The binder covers a mostly helical face of its target, the Immunity protein 30 domain-containing protein from Pseudomonas. Aromatic and aliphatic side chains form a hydrophobic patch on this surface, with polar and charged residues alongside.

Target sequence: MELFSACHEFRHSAGFISELSLALADRLEQGTALRFIRDDVFADNELDDLLPGIIDAAIEGDIGNVPLARSVLHKFRKNGLLKEKLASSLSGYLEAEDYYVYMRVAELLLELDYFDLKAVFVSKCKESDNEDVVEVYDFFADEFKADGL

Starting binder sequence: NNLSFTENFFLFLLEKIAFVQEQIGKTIASPEGTQQELEDLQAMLADLIEAAEEEKIAAEKVARRRRQ

This is the structural model for those sequences.
């Protein structure tokens, strides 16, 4: 069964992934971009371009879009690109020891259930003397301790 | 073009709705059409209509904010 011609042109137009990435980074359009990504199918090279923006929406994005961003990342959780992208960016998010960033990182790691990244996060929390970081760990302690962390 | 990504996606959803409505009509008229096929198309149509309403609101918000 062939797709409607105009529908095909929208999704497969030249530069579509770039336009979607720009919308994902725009506060006014981020929600629409996330809903599009939730509901469509993407090749690995397309995901490679989109995942940094989705991760950023989940960690530093507008509060209204965080649950949606997390559900989109959950959709892709078995794709190794997501784990790679998150692993490589994690230290950057944690550098400033920001309470709200740590809260969102903890929530995301528990959602995605990447044990080794959870272990890295917990280790970072336990070596910190920052009261905000300690508070974040304490808030999620039961969940992390269920994994032996 | 001059349309936001959100406006373009809304128009895309309207086109997809029209396509699914046409497929429903063909399924009803076809001797080979099945009840399962019809139910699947009707569920898809309901999902598309809901999505289109959501993106219509989002597109109106984008247009309003960019007009200042």
């Amino acid at each position: 069964m062939e797709l409607f011609s105009a529908c095909h042109e929208f999704r497969h137009s030249a530069g579509f992934i770039s336009e979607l990435s720009l919308a994902l980074a725009d506060r006014l359009e981020q929600g629409t971009a996330l809903r599009f990504i939730r509901d469509d199918v993407f090749a690995d090279n397309e995901l490679d371009d989109l995942l940094p923006g989705i991760i950023d929406a989940a960690i530093e994005g507008d509060i209204g879009n965080v649950p949606l961003a997390r559900s989109v990342l959950h959709k892709f959780r078995k794709n190794g690109l997501l784990k790679e992208k998150l692993a490589s960016s994690l230290s950057g998010y944690l550098e400033a020891e920001d309470y709200y960033v740590y809260m969102r990182v903890a929530e995301l790691l528990l959602e995605l259930d990447y044990f080794d990244l959870k272990a890295v996060f917990v280790s970072k929390c336990k070596e910190s003397d920052n009261e905000d970081v300690v508070e974040v760990y304490d808030f999620f302690a039961d969940e992390f301790k269920a994994d032996g962390l | 073009n001059n349309l936001s990504f959100t406006e373009n996606f809304f128009l895309f959803l309207l086109e997809k709705i029209a396509f699914v409505q046409e497929q429903i009509g063909k399924t009803i008229a076809s001797p080979e059409g099945t009840q399962q096929e019809l139910e699947d198309l009707q569920a898809m149509l309901a999902d598309l209509i809901e999505a289109a309403e959501e993106e219509k609101i989002a597109a109106e918000k984008v247009a309003r904010r960019r007009r200042q």

All structures and outcomes here are computational predictions, judged at the binding interface, rather than measurements. Each round mutates the working design, the best binder so far, and mutations carry forward only if the variant improves on it.

Round 1. Binder F5, on the first helix, lies against target F10, F16, L20, A23 and T32. Binder E55, on the second, hydrogen-bonds to target T32 and forms a salt bridge with R35. Is F5V with E55W likely to gain or lose affinity?

Prediction: Likely to lose a great deal. The variant cannot be placed reliably on the target. Valine may be too small for the patch, and tryptophan cannot make the salt bridge, but the two effects cannot be separated.

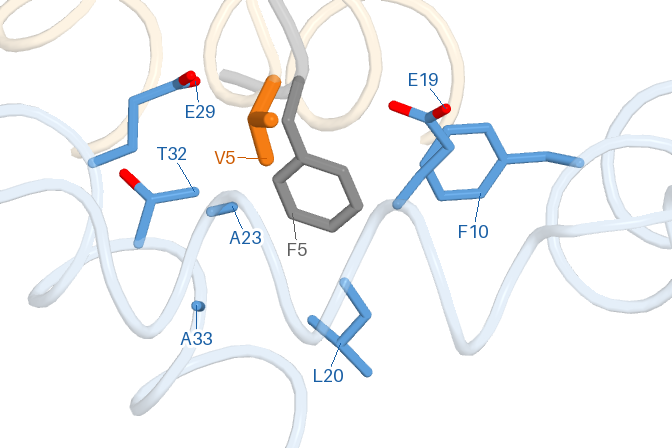
F5V overlaid on the working design's pose, with the old side chain gray, the new one orange and target residues, including F10, L20, A23 and T32, blue. Here and below, any dashes link polar atoms that lie close in one sampled model; some don't hold up in repeat predictions, and the text doesn't count them.

Round 2. Binder F9, on the first helix, contacts target F10, T32 and F36. Which is predicted to bind more tightly, the F9Y variant or the working design?

Prediction: The variant, so F9Y carries forward. Y9 keeps target F10 and F36 but leaves T32. Elsewhere, binder V62 reaches target E29, and binder R65 forms a salt bridge with target D26. Tyrosine preserves the aromatic packing, and the gain may come from these distant contacts.

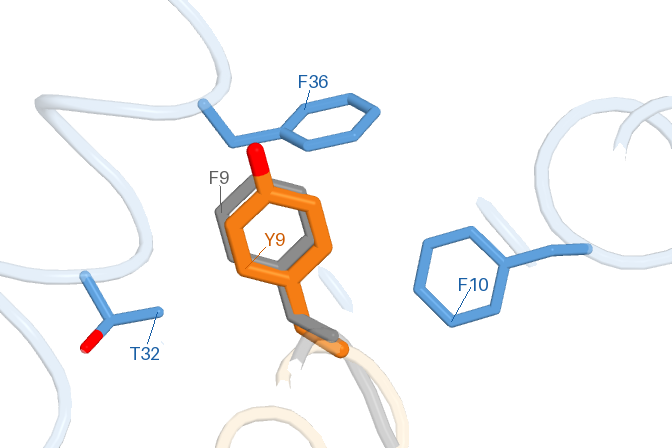
F9Y beside target F10, T32 and F36.

Round 3. Binder E55 holds target T32 by a hydrogen bond and R35 by a salt bridge. What does E55G do to predicted affinity?

Prediction: Lowers it sharply. Glycine makes no lasting target contact, and new packing by binder T6 and N8 does not compensate. Losing both polar interactions probably explains the drop, though glycine may also loosen the helix.

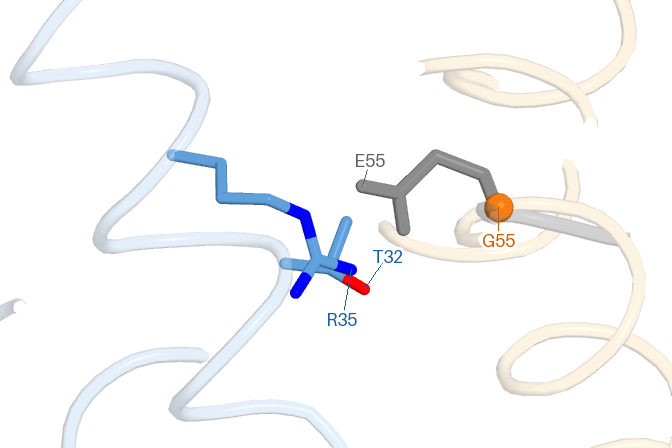
E55G beside target T32 and R35.

Round 4. Binder F5 sits in the hydrophobic patch, with a backbone hydrogen bond to target E29. Binder R65, late in the second helix, pairs with target D26 and rests on L28. Is F5I with R65K likely to gain or lose affinity?

Prediction: Likely to lose heavily. I5 touches target F16, E19, L20 and A23 but gives up F10, E29, T32 and F36, while K65 keeps only target L28. The binder shifts, pulling its Y9 off target F10. A poorly fitting branched side chain and the lost salt bridge could both contribute.

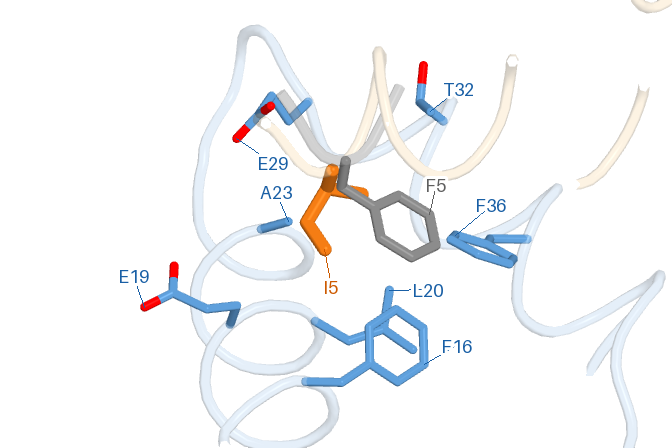
F5I among target F16, E19, L20, A23, T32 and F36.

Round 5. Binder F5 and Y9 both lean on target F10 and F36. Which should bind more tightly, the variant with F5L and Y9K or the working design?

Prediction: The working design, by far. No dependable binding position emerges for the variant. Removing two neighbouring rings and adding a charge beside hydrophobic residues probably undermines the core of the interface.

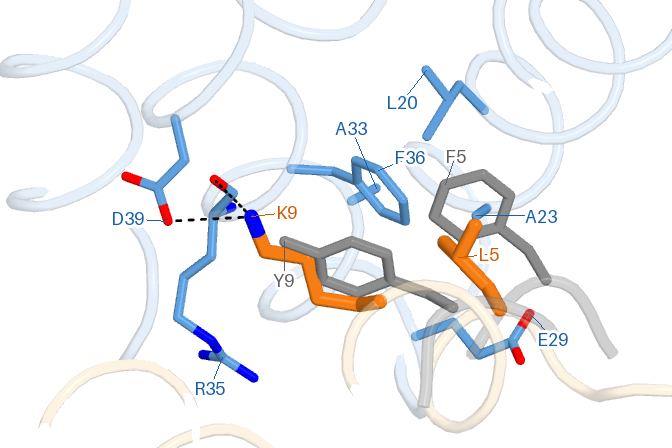
F5L and Y9K near target L20, A23, R35, F36 and D39.

Round 6. Farther along the first helix, binder E15 grazes target A6, and binder K16 lies against target C7. What do E15A and K16E do to predicted affinity?

Prediction: Leave it about unchanged, so neither is kept. A15 has no stable contact, E16 only brushes target A6, and binder V62 leaves target E29. Tolerance of a charge reversal suggests that the lysine's charge matters little here.

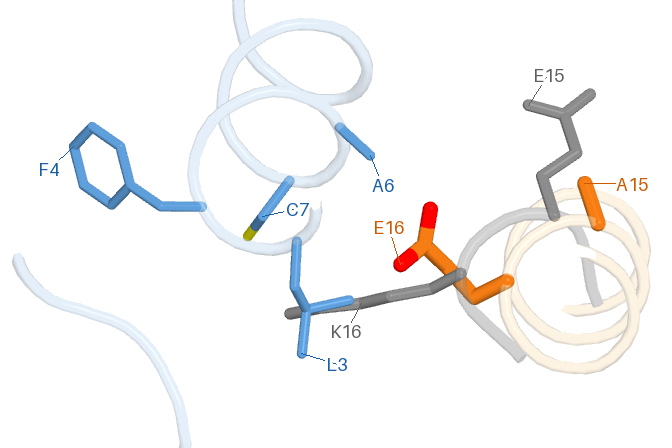
E15A and K16E near target L3, F4, A6 and C7.

Round 7. Binder K16 still rests on target C7. Is K16M likely to gain or lose affinity?

Prediction: Likely neither, and the working design stays. M16 contacts target L3 instead of C7, which may amount to an even exchange.

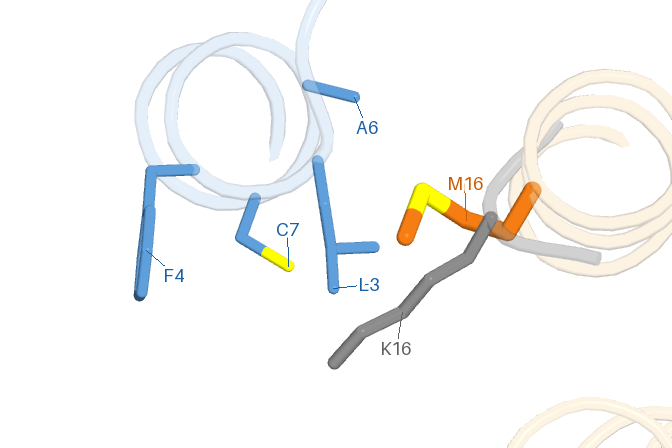
K16M near target L3, F4, A6 and C7.

Round 8. Binder F5 spans target F10, F16, L20, A23, T32 and F36. Which is expected to bind more tightly, the variant with F5L alone or the working design?

Prediction: The working design, by a wide margin. L5 contacts target L20, T32, A33 and F36, but the binder moves and its T6 loses hold of target E29 and T32. This single mutation suggests that hydrophobicity is not enough: the broad, flat ring seems to seat the helix.

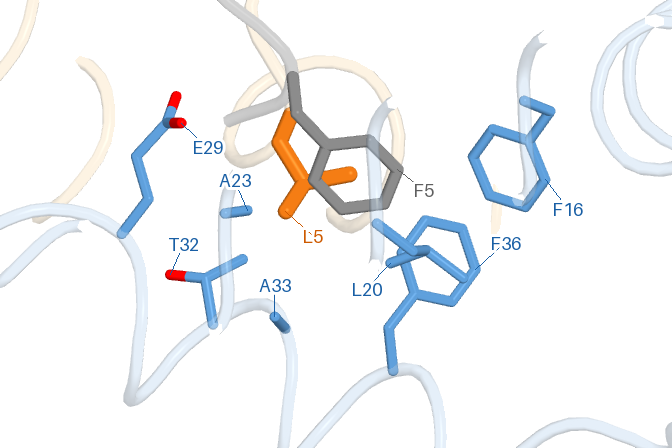
F5L among target F16, L20, A23, T32, A33 and F36.

Round 9. Binder T6 hydrogen-bonds to target E29 and sits against T32, while binder E15 skims target A6. What do T6S and E15K do to predicted affinity?

Prediction: Lower it. S6 keeps the bonds to target E29 and adds one to T32, while K15 finds no steady partner. Binder F12 and K16 leave target C7 for E9. Threonine's methyl group may help position the helix, but neither mutation is tested alone.

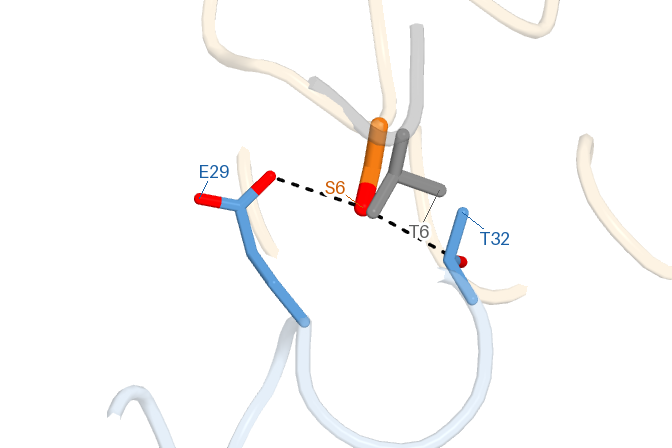
T6S beside target E29 and T32.

Round 10. Binder K16 touches target C7, and binder E54, on the second helix, lies along target R35 in a salt bridge. Is K16L with E54I likely to gain or lose affinity?

Prediction: Likely to gain, and both mutations join the working design. L16 contacts target L3 and C7 together, I54 stays against target R35 without the salt bridge, and binder F19 reaches target M1. Leucine may help by covering two residues where lysine and methionine each cover one, but E54I could equally be responsible.

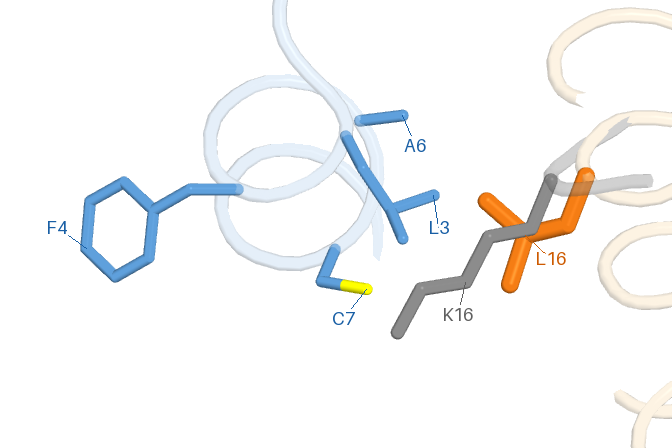
K16L near target L3, F4, A6 and C7.

Round 11. Binder F5 occupies the hydrophobic patch, and binder E55 bonds with target T32 and R35. Which should bind more tightly, the variant with F5L and E55F or the working design?

Prediction: The working design, by far. L5 remains in the patch but misses target L20 and A23. F55 touches target T32 and R35 without either polar interaction, and binder L16 loses target L3 and C7. Nonpolar contact apparently cannot replace what the original pair supplies.

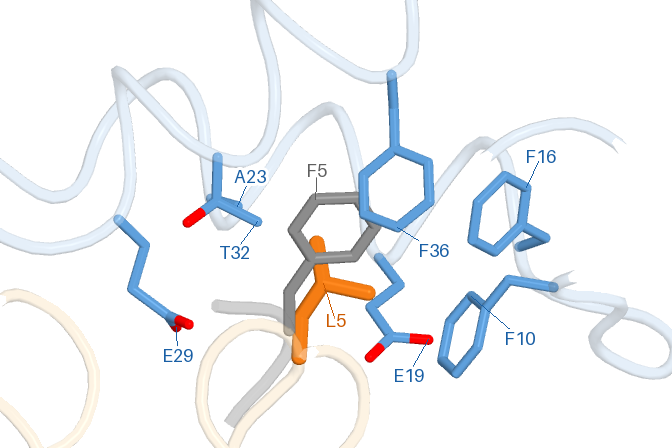
F5L among target F10, F16, E19, T32 and F36.

Round 12. Binder E15 now has no stable target contact, and binder F19, a helical turn away, rests on target M1. What do E15K and F19I do to predicted affinity?

Prediction: Raise it, and both carry forward. I19 settles against target E2 and L3, K15 lightly touches target A6 and E9, and binder T6 adds packing against target E29. Isoleucine may fit this edge better, and lysine may suit the acidic target E9. E15K also appears in the losing variant of round 9, so its own value is uncertain.

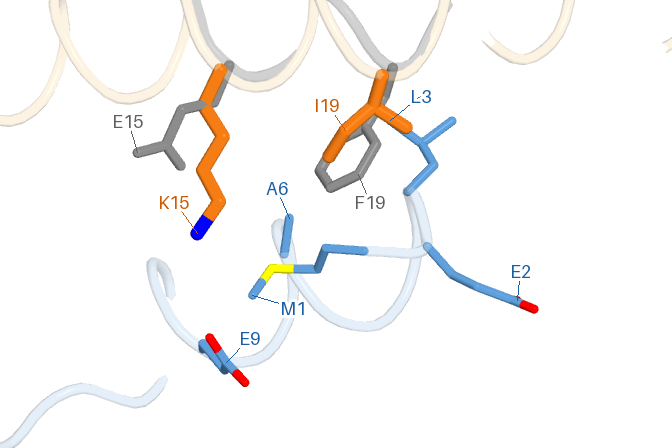
E15K and F19I near target M1, E2, L3, A6 and E9.

Round 13. Binder F5 contacts target F16, L20, A23, T32 and F36, while binder E55 engages target T32 and R35. Is F5R with E55D likely to gain or lose affinity?

Prediction: Likely to lose a great deal. The modelled complex is too uncertain to show new contacts. Arginine would bring a charge into the hydrophobic patch, and aspartate may be too short to reach glutamate's partners. Either could be costly.

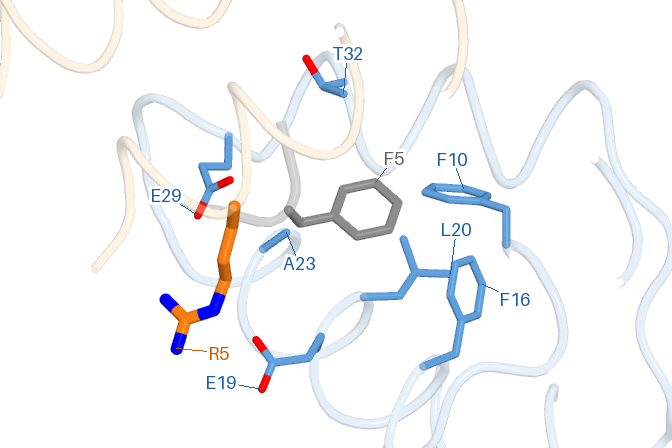
F5R overlaid on the working design's pose, among target F10, F16, L20, A23 and T32.

Round 14. Binder A58, on the second helix, only just reaches target T32. Which is predicted to bind more tightly, the A58Y variant or the working design?

Prediction: Neither; they look equivalent, and A58 stays. Y58 makes only glancing contact with target L28, T32 and R35. There seems to be room for a ring, but no pocket to reward it.

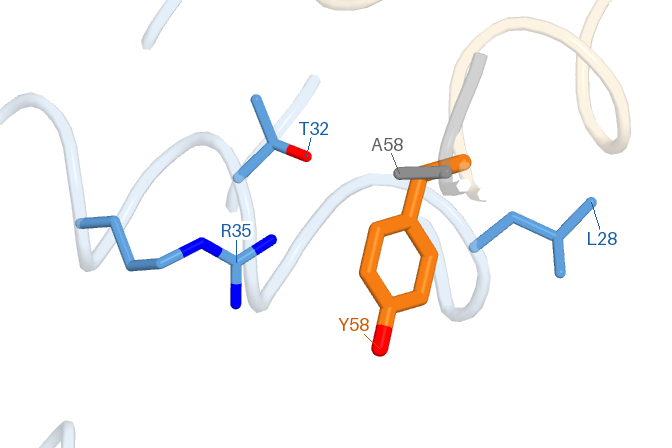
A58Y beside target L28, T32 and R35.

Round 15. Binder F12 lies against target C7 and F10, while binder Q23, later in the first helix, has no lasting target contact. What do F12Y and Q23E do to predicted affinity?

Prediction: Leave it much the same, and neither is kept. Y12 retains both contacts, suggesting that either ring serves. E23 brings a negative charge near target E2, with no evident net penalty.

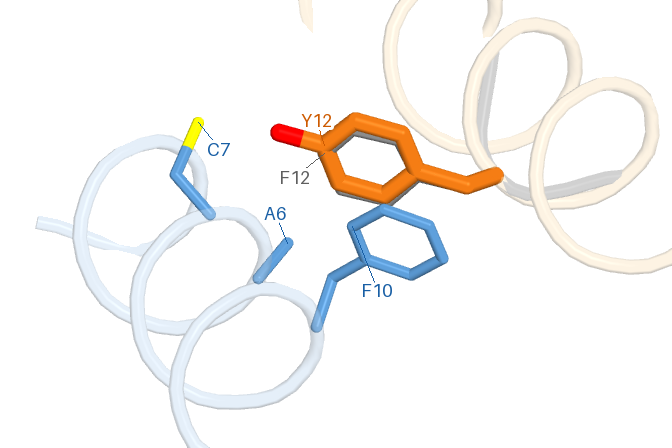
F12Y beside target A6, C7 and F10.

Round 16. Binder K15 brushes target A6 and E9, and binder E55 bonds with target T32 and R35. Is K15E with E55K likely to gain or lose affinity?

Prediction: Likely to lose heavily. E15 grazes target A6, K55 touches target T32 with neither hydrogen bond nor salt bridge, and binder I54 loses target R35. Since earlier working designs carry E15, the likelier cause is E55K, which sets a positive charge beside target R35.

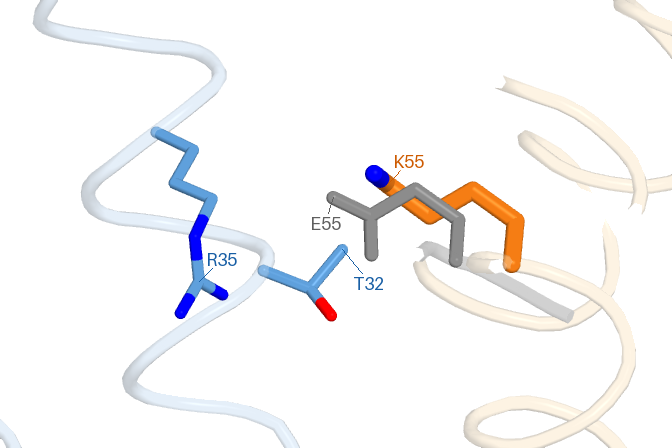
E55K beside target T32 and R35.

Round 17. Binder S4, in the loop before the first helix, skims target E29. Binder V62, on the second helix, lightly touches target L28 and E29. Which should bind more tightly, the variant with S4Y and V62L or the working design?

Prediction: The working design, by a wide margin. The variant has no reliable placement, so contacts cannot explain the loss. Larger side chains might crowd the area around target E29.

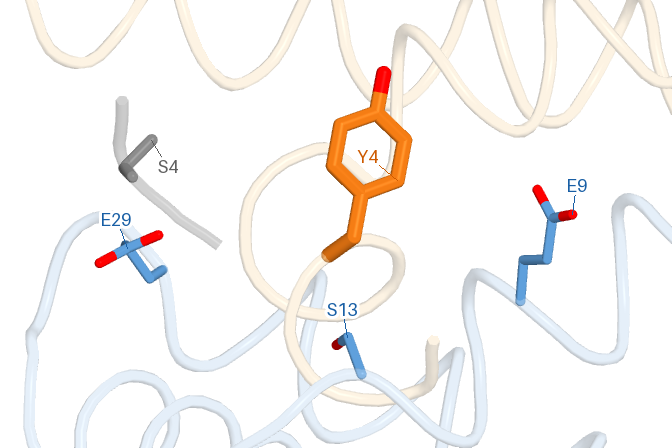
S4Y overlaid on the working design's pose, near target E9, S13 and E29.

The best design overall is the one from round 12, carrying F9Y, E15K, K16L, F19I and E54I. It is predicted to bind far better than the starting binder, and its interface is modelled with confidence.

Final binder sequence: NNLSFTENYFLFLLKLIAIVQEQIGKTIASPEGTQQELEDLQAMLADLIEAAEIEKIAAEKVARRRRQ

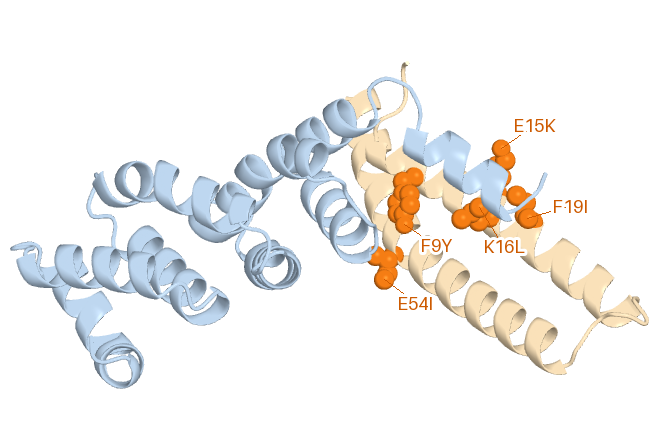
The whole final complex, with the target pale blue, the binder pale orange and side chains that differ from the start as orange spheres.

For this target, the predictions favor two anchors above all. One is phenylalanine at binder position 5, set against target F16, L20, A23, T32 and F36. The other is glutamate at binder position 55, bonding with target T32 and R35. Every variant that changes either fares far worse, including the single mutations F5L and E55G.

Around these anchors, the predictions favor binder T6 hydrogen-bonded to target E29, binder Y9 against target F10 and F36, and an aromatic ring at binder position 12 over target C7 and F10. The best design also places binder L16 and I19 around target L3, binder I54 along target R35 and binder K15 near target E9, though these gains come only in pairs. Binder R65 supplies a salt bridge to target D26.

The predictions argue against aliphatic or charged replacements at binder position 5, and against removing or reversing the charge at 55. With less certainty, because the mutations come paired, they also discourage serine at binder position 6, lysine at 9 and added bulk at 4 and 62.